The binder covered a largely nonpolar surface, made of a strand and several neighboring loops, on a signal peptidase of the S26 family from Enterobacterales. All structures and effects on binding described here came from computational prediction, so they are plausible estimates rather than measurements.

Target sequence: MYFKSYPASYTKNDTVLVCLDDEIARWSVDHHIIAGGLGCRQSAPLLKKIVATEGDRVTVTHKGIVVNDVLVPNTAPIARKIKQWNIIDREILLKPTEYIVVANQNNLSFDSRYFGVVTDRNITAKIRPFYLFD

Starting binder, a 93-residue minibinder: MGRPRLILYALTDRDGEEGLFLVEISPDGRARFAIRISLPPGFEVTERTREAIERAFLEELERFRREYGFDDYLDNSPVVPEFDIEEVLRRFQ

In silico complex, binder last:
Amino acid sequence: MYFKSYPASYTKNDTVLVCLDDEIARWSVDHHIIAGGLGCRQSAPLLKKIVATEGDRVTVTHKGIVVNDVLVPNTAPIARKIKQWNIIDREILLKPTEYIVVANQNNLSFDSRYFGVVTDRNITAKIRPFYLFD
Amino acid sequence: MGRPRLILYALTDRDGEEGLFLVEISPDGRARFAIRISLPPGFEVTERTREAIERAFLEELERFRREYGFDDYLDNSPVVPEFDIEEVLRRFQ
């Protein structure tokens, strides 16, 4: 055992910045799925919302991400050109530090519908609205 | 249809460092570009500094869009260069 993982204080509906594991990030930048840049090792960070946390039951079906038997709206993995990484094809129970993230205002979002579980090592910041211009 | 929204988020990273994160969100809800802003101690966001931040953000976003060519679609995840707010304000003062 190395050091204790600090408890993530992330909860459902938190907006977070996510850095993907290097292989997924590099592929995604190379295929113009996400932006290259600074912030993560291989890419710009992703802006996503947490929809599942420790203790939630999760699967991804053709209709989308299902959390505790409830379909998360607008999460069907419909983009055929997107490589499906880490598919959750059987229901899993999320462990401590495991999360499901989406940007489901966009039905083409590159999120957990394709890359599955992210952990607190992938989450680099929590953000909340501070100021709305215009 | 709406126009893109500019949202300034308060940011806390996993080391506990506080900051701001300025994001352009398209009318369909995609985050197009974003810039992390490191604030000097005691810096206040006021109406005057807000306008300077917005101008600098839009200019940097346009530069990054030219450099990367991003007008697509699937998930234009934020481009996050860290920039110095004092340098940005200097450009527009």

At the start, the binder's first strand paired through backbone hydrogen bonds with the target stretch from Thr124 to Phe133. A binder loop, from Leu74 to Val80, lay across a second patch that included target Ile33, Pro45, Lys48 and Phe110. Each candidate was made from, and compared with, the best design so far, called the reference. All mutations were in the binder.

## Candidate 1: L8N

L8N was predicted to strengthen binding. In the first strand, Leu8 had made backbone hydrogen bonds and side-chain contacts with target Phe130 and Tyr131. Asn8 instead lay against Phe133 and hydrogen-bonded to its backbone, while binder Leu6 lost its own bond there. Binder Arg14 also reached the backbone of target Asp120. The exchanged contacts did not clearly explain the gain, but this became the reference.

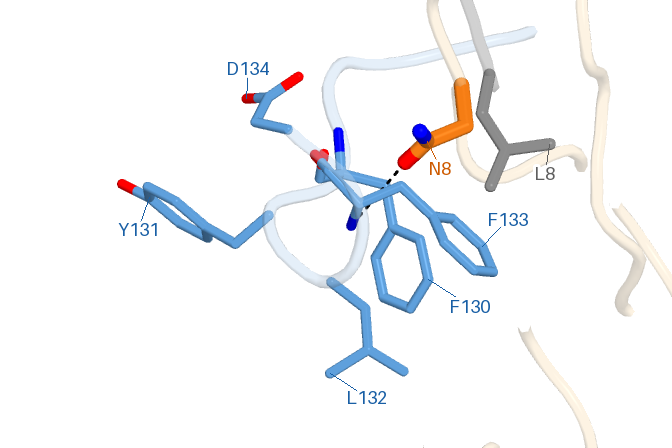
L8N beside target Phe130 to Asp134, with the old side chain gray, the new one orange and target residues blue. Here and below, any dashes link polar atoms that lie close in one sampled model; the discussion ignores those that don't recur across predictions.

## Candidate 2: R14P and R30I

Together, R14P and R30I gave a large predicted loss, with no reliable placement of the binder. Loop residue Arg14 had hydrogen-bonded to the backbones of target Asp120 and Thr124, whereas Arg30 only grazed Asn106. Proline lacks both arginine's side-chain donors and a backbone NH, but the loss could not be assigned to either mutation.

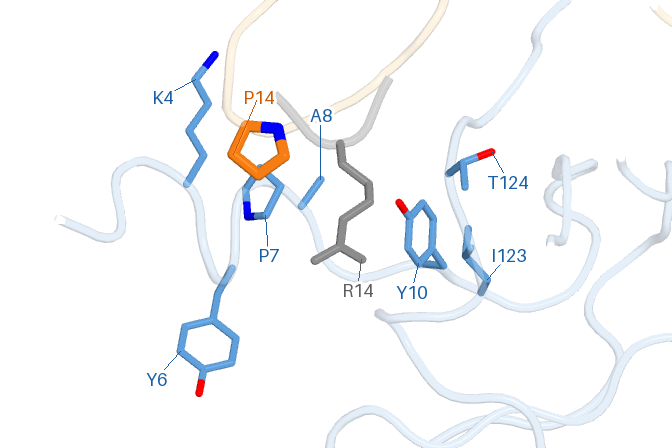
R14P, laid onto the earlier design's pose, near target Tyr10, Ile123 and Thr124.

## Candidate 3: R14P, R30I and D75S

Predicted binding was again greatly reduced with R14P, R30I and D75S, and the complex remained uncertain. Binder Asp75 had formed a salt bridge with target Lys48, which neutral serine cannot do. The other two mutations had already fared badly without it, however, so little was learned about serine.

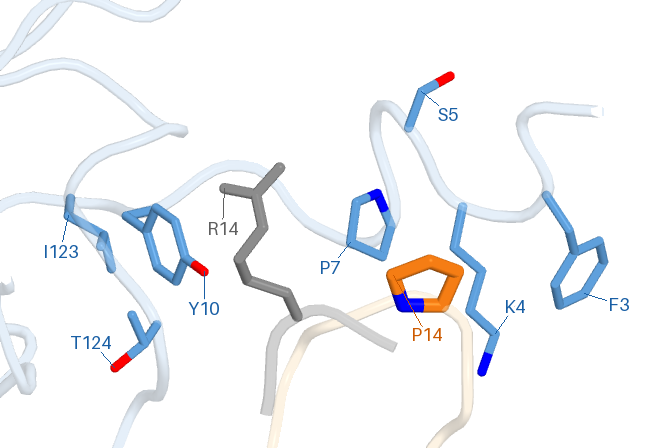
R14P, laid onto the earlier design's pose, near target Lys4, Ile123 and Thr124.

## Candidate 4: G16W, R36T and V45L

The combination of G16W, R36T and V45L was predicted to be very harmful and yielded no trustworthy complex. Gly16 had made no lasting target contact, and Arg36 and Val45 only faint ones. Tryptophan in place of glycine might have strained the binder's second strand, but the contacts offered no explanation.

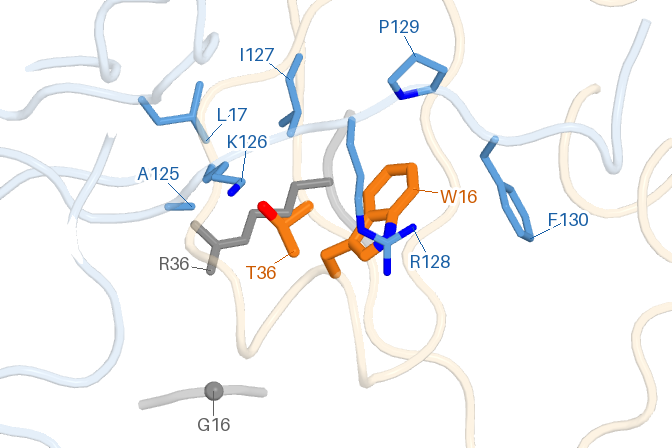
R36T and G16W, laid onto the earlier design's pose, with target Leu17 and Ala125 to Phe130.

## Candidate 5: E18P, R50I and L74P

E18P, R50I and L74P were predicted to weaken binding severely, leaving the binder's position unresolved. Glu18 had formed a salt bridge with target Arg128, Leu74 had rested against Ile33 and Ile82, and Arg50 had been marginal. Proline disrupts strands and restricts loops, so either new proline could have contributed.

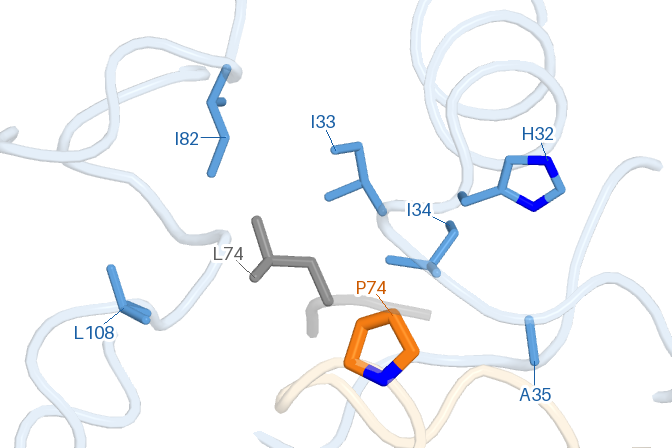
L74P, laid onto the earlier design's pose, near target Ile33, Ile82 and Leu108.

## Candidate 6: R14K, D15H and P78E

A large predicted loss followed R14K, D15H and P78E, again without a dependable binding arrangement. Lysine kept the charge of Arg14 but not its branched array of hydrogen-bond donors. Asp15 had only brushed target Lys4, while Pro78 had sat against Leu47, a nonpolar neighbor presumably ill suited to glutamate. The effects could not be separated.

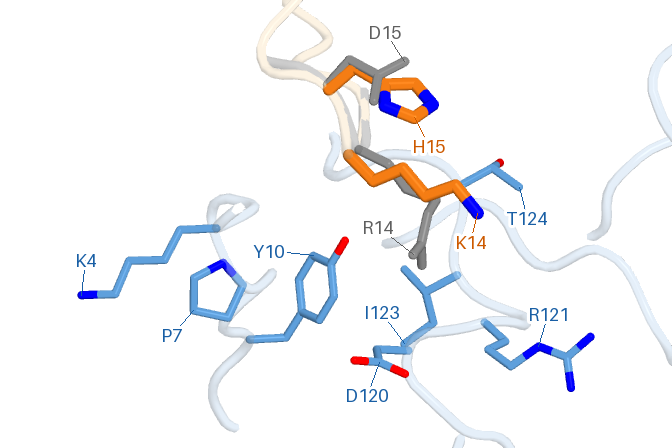
R14K and D15H near target Lys4, Asp120, Arg121 and Thr124.

## Candidate 7: E54R

Predicted binding was improved by E54R. In the binder's helix, Glu54 had made no consistent target contact, but Arg54 lay against target Phe133. Arginine's long chain and flat, charged tip both suit an aromatic ring, which may explain the gain. Binder Asn8 also added a backbone bond with target Phe130, and Thr12 a hydrogen bond with Arg128. Arg54 was carried forward.

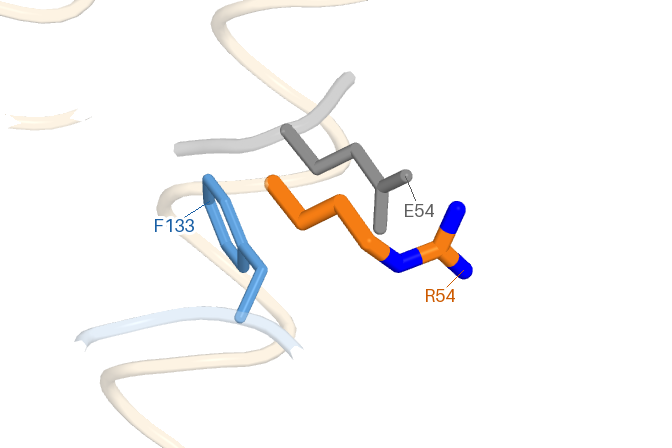
E54R beside target Phe133.

## Candidate 8: N8L, R14P and L22V

N8L, R14P and L22V produced a large predicted gain. The restored Leu8 made backbone bonds with target Phe130 and Tyr131 and touched both residues and Phe133, while binder Leu6 regained its backbone bond with Phe133. Pro14 gave up arginine's hydrogen bonds and rested on target Thr124, and the shorter Val22 no longer reached Phe133.

Fuller strand pairing plausibly helped, but leucine could not take sole credit, especially as asparagine had been favored earlier. Proline at 14 was evidently acceptable in this setting, despite candidates 2 and 3. All three mutations entered the reference.

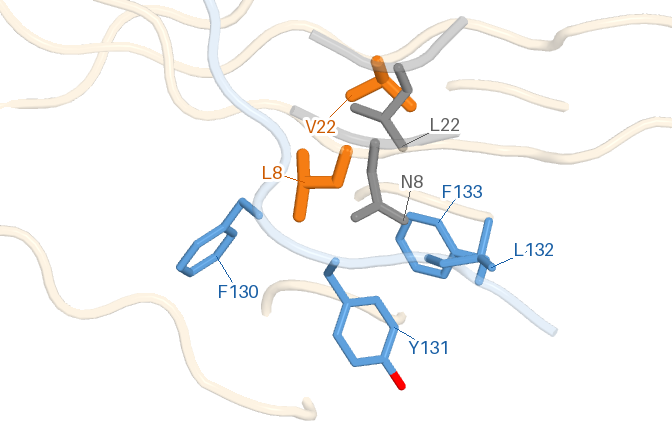
N8L and L22V beside target Phe130, Tyr131, Leu132 and Phe133.

## Candidate 9: L8V and Y9V

L8V with Y9V was predicted to weaken binding greatly. Val8 kept the backbone bonds but no longer pressed against target Phe130, and Val9 touched Ile127, Arg128 and Pro129 as tyrosine had. Farther away, the binder's loop lost backbone bonds to target Ala35 and Leu38. Valine suits strands, but these smaller side chains may have filled the interface less well.

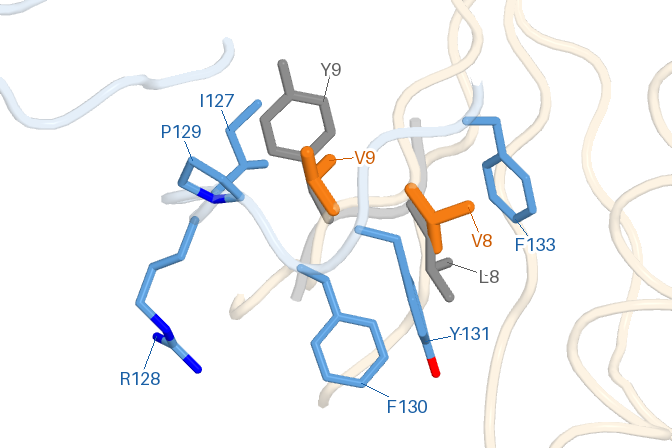
L8V and Y9V beside target Ile127 to Tyr131 and Phe133.

## Candidate 10: F21M

F21M brought a predicted loss. From the second strand, Phe21 had touched target Leu17 and Ile127, whereas Met21 reached only Leu17. Binder Leu74 also lost contact with target Ile33 and Ile82. A broad, rigid ring probably bridged the neighboring nonpolar side chains better than flexible methionine.

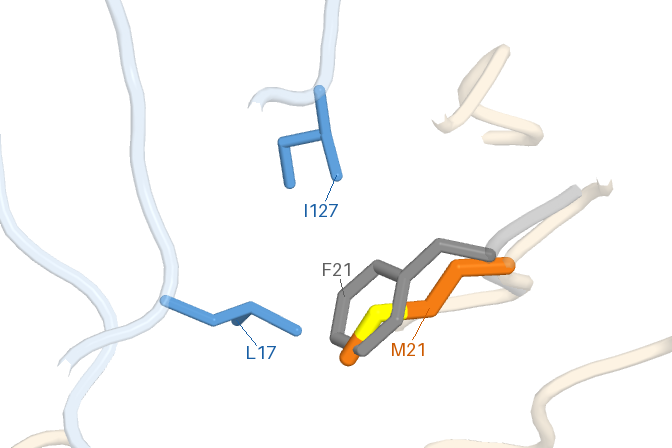
F21M beside target Leu17 and Ile127.

## Candidate 11: L8Y

L8Y was predicted to be very harmful. Tyr8 still touched target Phe130, but lost leucine's backbone bonds and its contacts with Tyr131 and Phe133. Binder Leu6 and Arg54 also came away from Phe133. The larger ring seemed to prevent close pairing at this end of the strand.

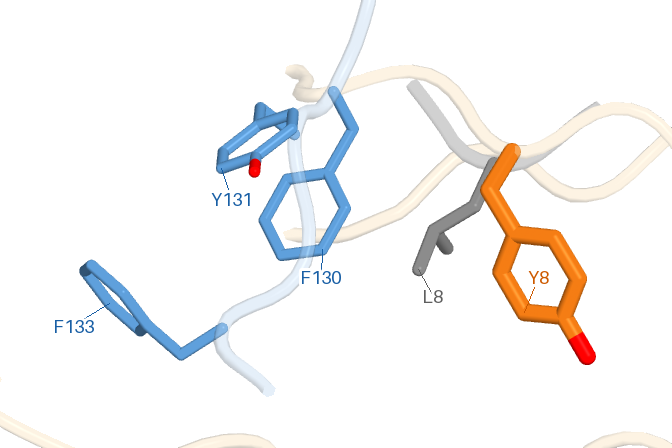
L8Y beside target Phe130, Tyr131 and Phe133.

## Candidate 12: Y73F

Predicted binding was essentially unchanged by Y73F. Like tyrosine, Phe73 lay along the target loop from His32 to Ala35, suggesting that the hydroxyl added little to the ring's contact. The reference kept Tyr73.

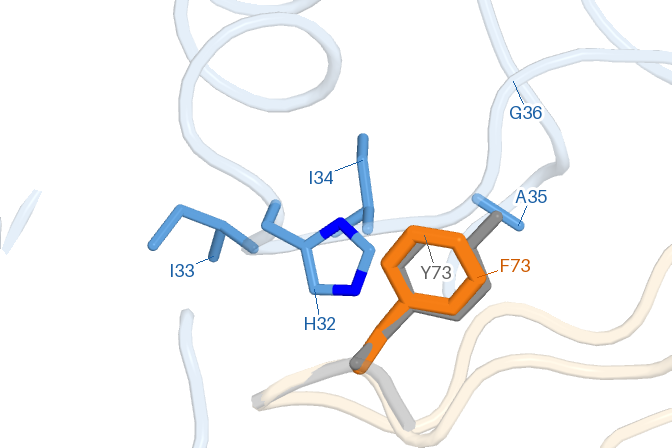
Y73F beside target His32 to Gly36.

## Candidate 13: L11D and L74W

With L11D and L74W, predicted binding was sharply reduced. Leu11 had nestled against target Ala125 and Ile127, which Asp11 hardly reached. Trp74 spread onto target Ala79, Ser109 and Phe110 but lost the backbone bond with Ile33. A charge facing nonpolar strand residues was a likely cost, although the bulky tryptophan could also have been responsible.

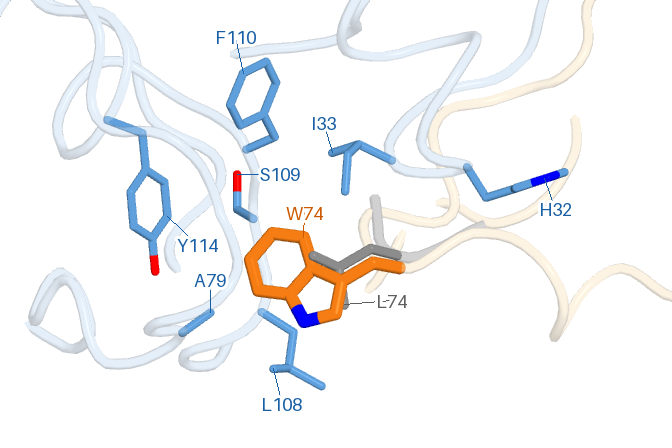
L74W near target His32, Ile33, Ala79, Leu108 and Phe110.

## Candidate 14: D75S and V80T

D75S and V80T were predicted to be helpful. Ser75 replaced the salt bridge to target Lys48 with a hydrogen bond, keeping its backbone bond with Ile33 and its contact with Phe110. Thr80, similar in shape to valine, preserved the backbone bond with target Leu38 and the contact with Pro45. Binder Arg36 gained a bond to the backbone of target Thr124, and Asp71 a contact with His32.

A neutral side chain may be easier to bury beside Phe110, but neither mutation was tested alone. Both were carried forward.

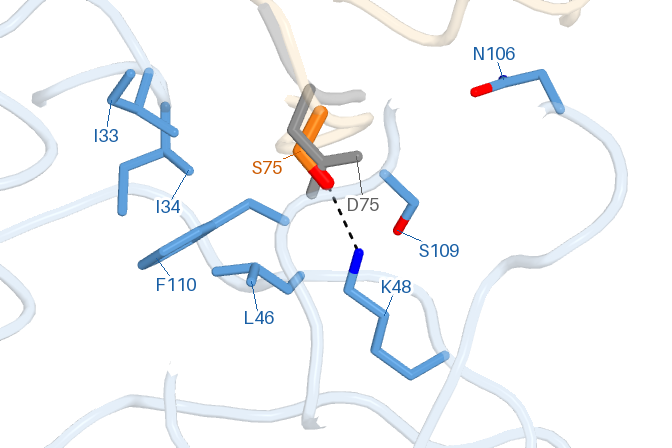
D75S near target Ile33, Lys48, Ser109 and Phe110.

## Candidate 15: L8Y

On the updated reference, L8Y again gave a large predicted loss. Tyr8 merely skimmed target Phe130 and Tyr131, without leucine's backbone bonds, and binder Leu6 again separated from Phe133. A salt bridge between binder Glu18 and target Arg128 did not compensate. The repetition supported the inference that tyrosine was too bulky here.

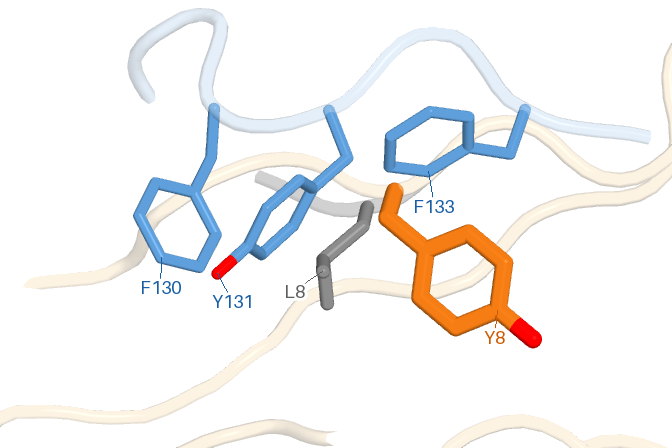
L8Y near target Phe130, Tyr131 and Phe133.

## Candidate 16: R54A and L74A

R54A and L74A were predicted to weaken binding substantially. The binder moved on the target, and Ala54 touched Tyr131 and Phe133. Ala74, however, kept neither leucine's backbone bond with target Ile33 nor its contacts with Ile33, Ile82 and Leu108. Losing that nonpolar anchor was a plausible cause, though removing arginine may also have mattered.

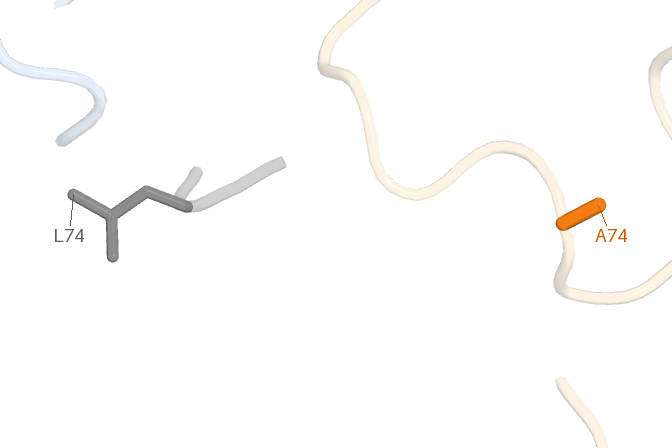
L74A, with the old binder laid onto the new pose and no target residue close enough to be drawn.

## Candidate 17: T12L, N76Y and P78A

T12L, N76Y and P78A led to a large predicted loss, and the binder could not be placed with confidence. Thr12 had paired through its backbone with target Lys126, while Asn76 and Pro78 had made only light contacts around Pro45. Strand or loop geometry might have been disturbed, but the contacts did not identify a cause.

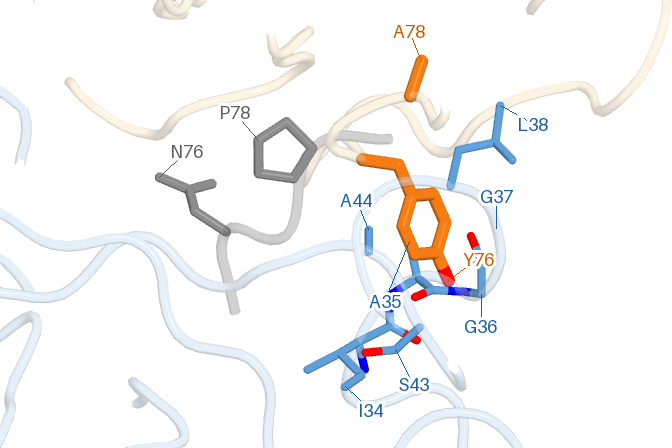
N76Y and P78A, laid onto the earlier design's pose, near target Ile34 to Leu38, Ser43 and Ala44.

## Candidate 18: R3E and I7T

The pair R3E and I7T was predicted to be strongly harmful. Arg3 had been loosely associated with target Asp134 and Glu3 was not, while Thr7 grazed Tyr131 and Leu132 much as isoleucine had. The binder settled differently, and its Tyr73 lost contact with target Ile33. Repulsion from Asp134 or a less stable strand was possible, but such faint contacts explained little.

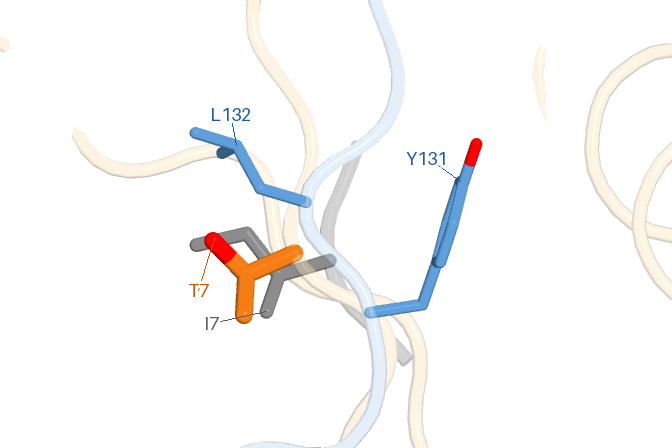
I7T beside target Tyr131 and Leu132.

## What the predictions favored

Candidate 14 was the best design overall, with a confidently modelled interface and a large predicted gain over the start. It carried R14P, L22V, E54R, D75S and V80T, with position 8 back at leucine.

Final binder: MGRPRLILYALTDPDGEEGLFVVEISPDGRARFAIRISLPPGFEVTERTREAIRRAFLEELERFRREYGFDDYLSNSPVTPEFDIEEVLRRFQ

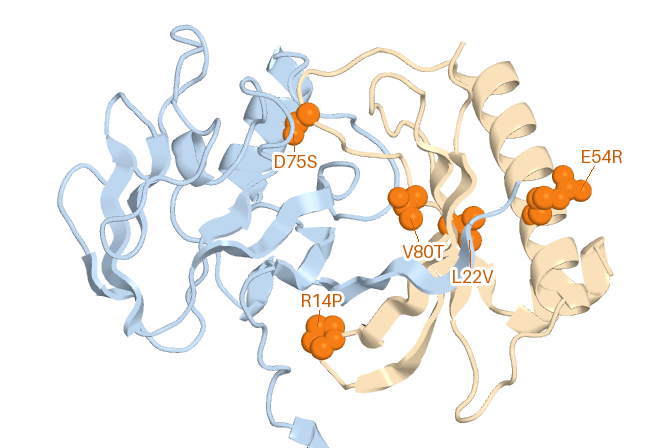
The final complex, with the target pale blue, the binder pale orange and side chains that differ from the start as orange spheres.

Along target Lys126 to Phe133, the predictions favored backbone pairing through binder positions 6, 8, 10 and 12, supported by nonpolar side chains. Leucine at 8 fitted the final arrangement, asparagine had worked in an earlier one, and tyrosine was twice disfavored. Phenylalanine was preferred to methionine at 21, beside target Leu17 and Ile127, and arginine to glutamate at 54, beside Phe133. Tyr9 and Leu11 also seemed worth keeping, though neither was changed alone.

At the second patch, the predictions favored designs with either aromatic ring at binder position 73 and leucine at 74, against target Ile33, Ile82 and Leu108. Small, neutral polar residues suited 75 and 80, and the salt bridge to target Lys48 was dispensable. The changes to avoid were bulk that disrupted strand pairing and, on the weaker evidence of combined mutations, charge against nonpolar target residues and shrinking or reshaping the anchors at 8, 9 and 74.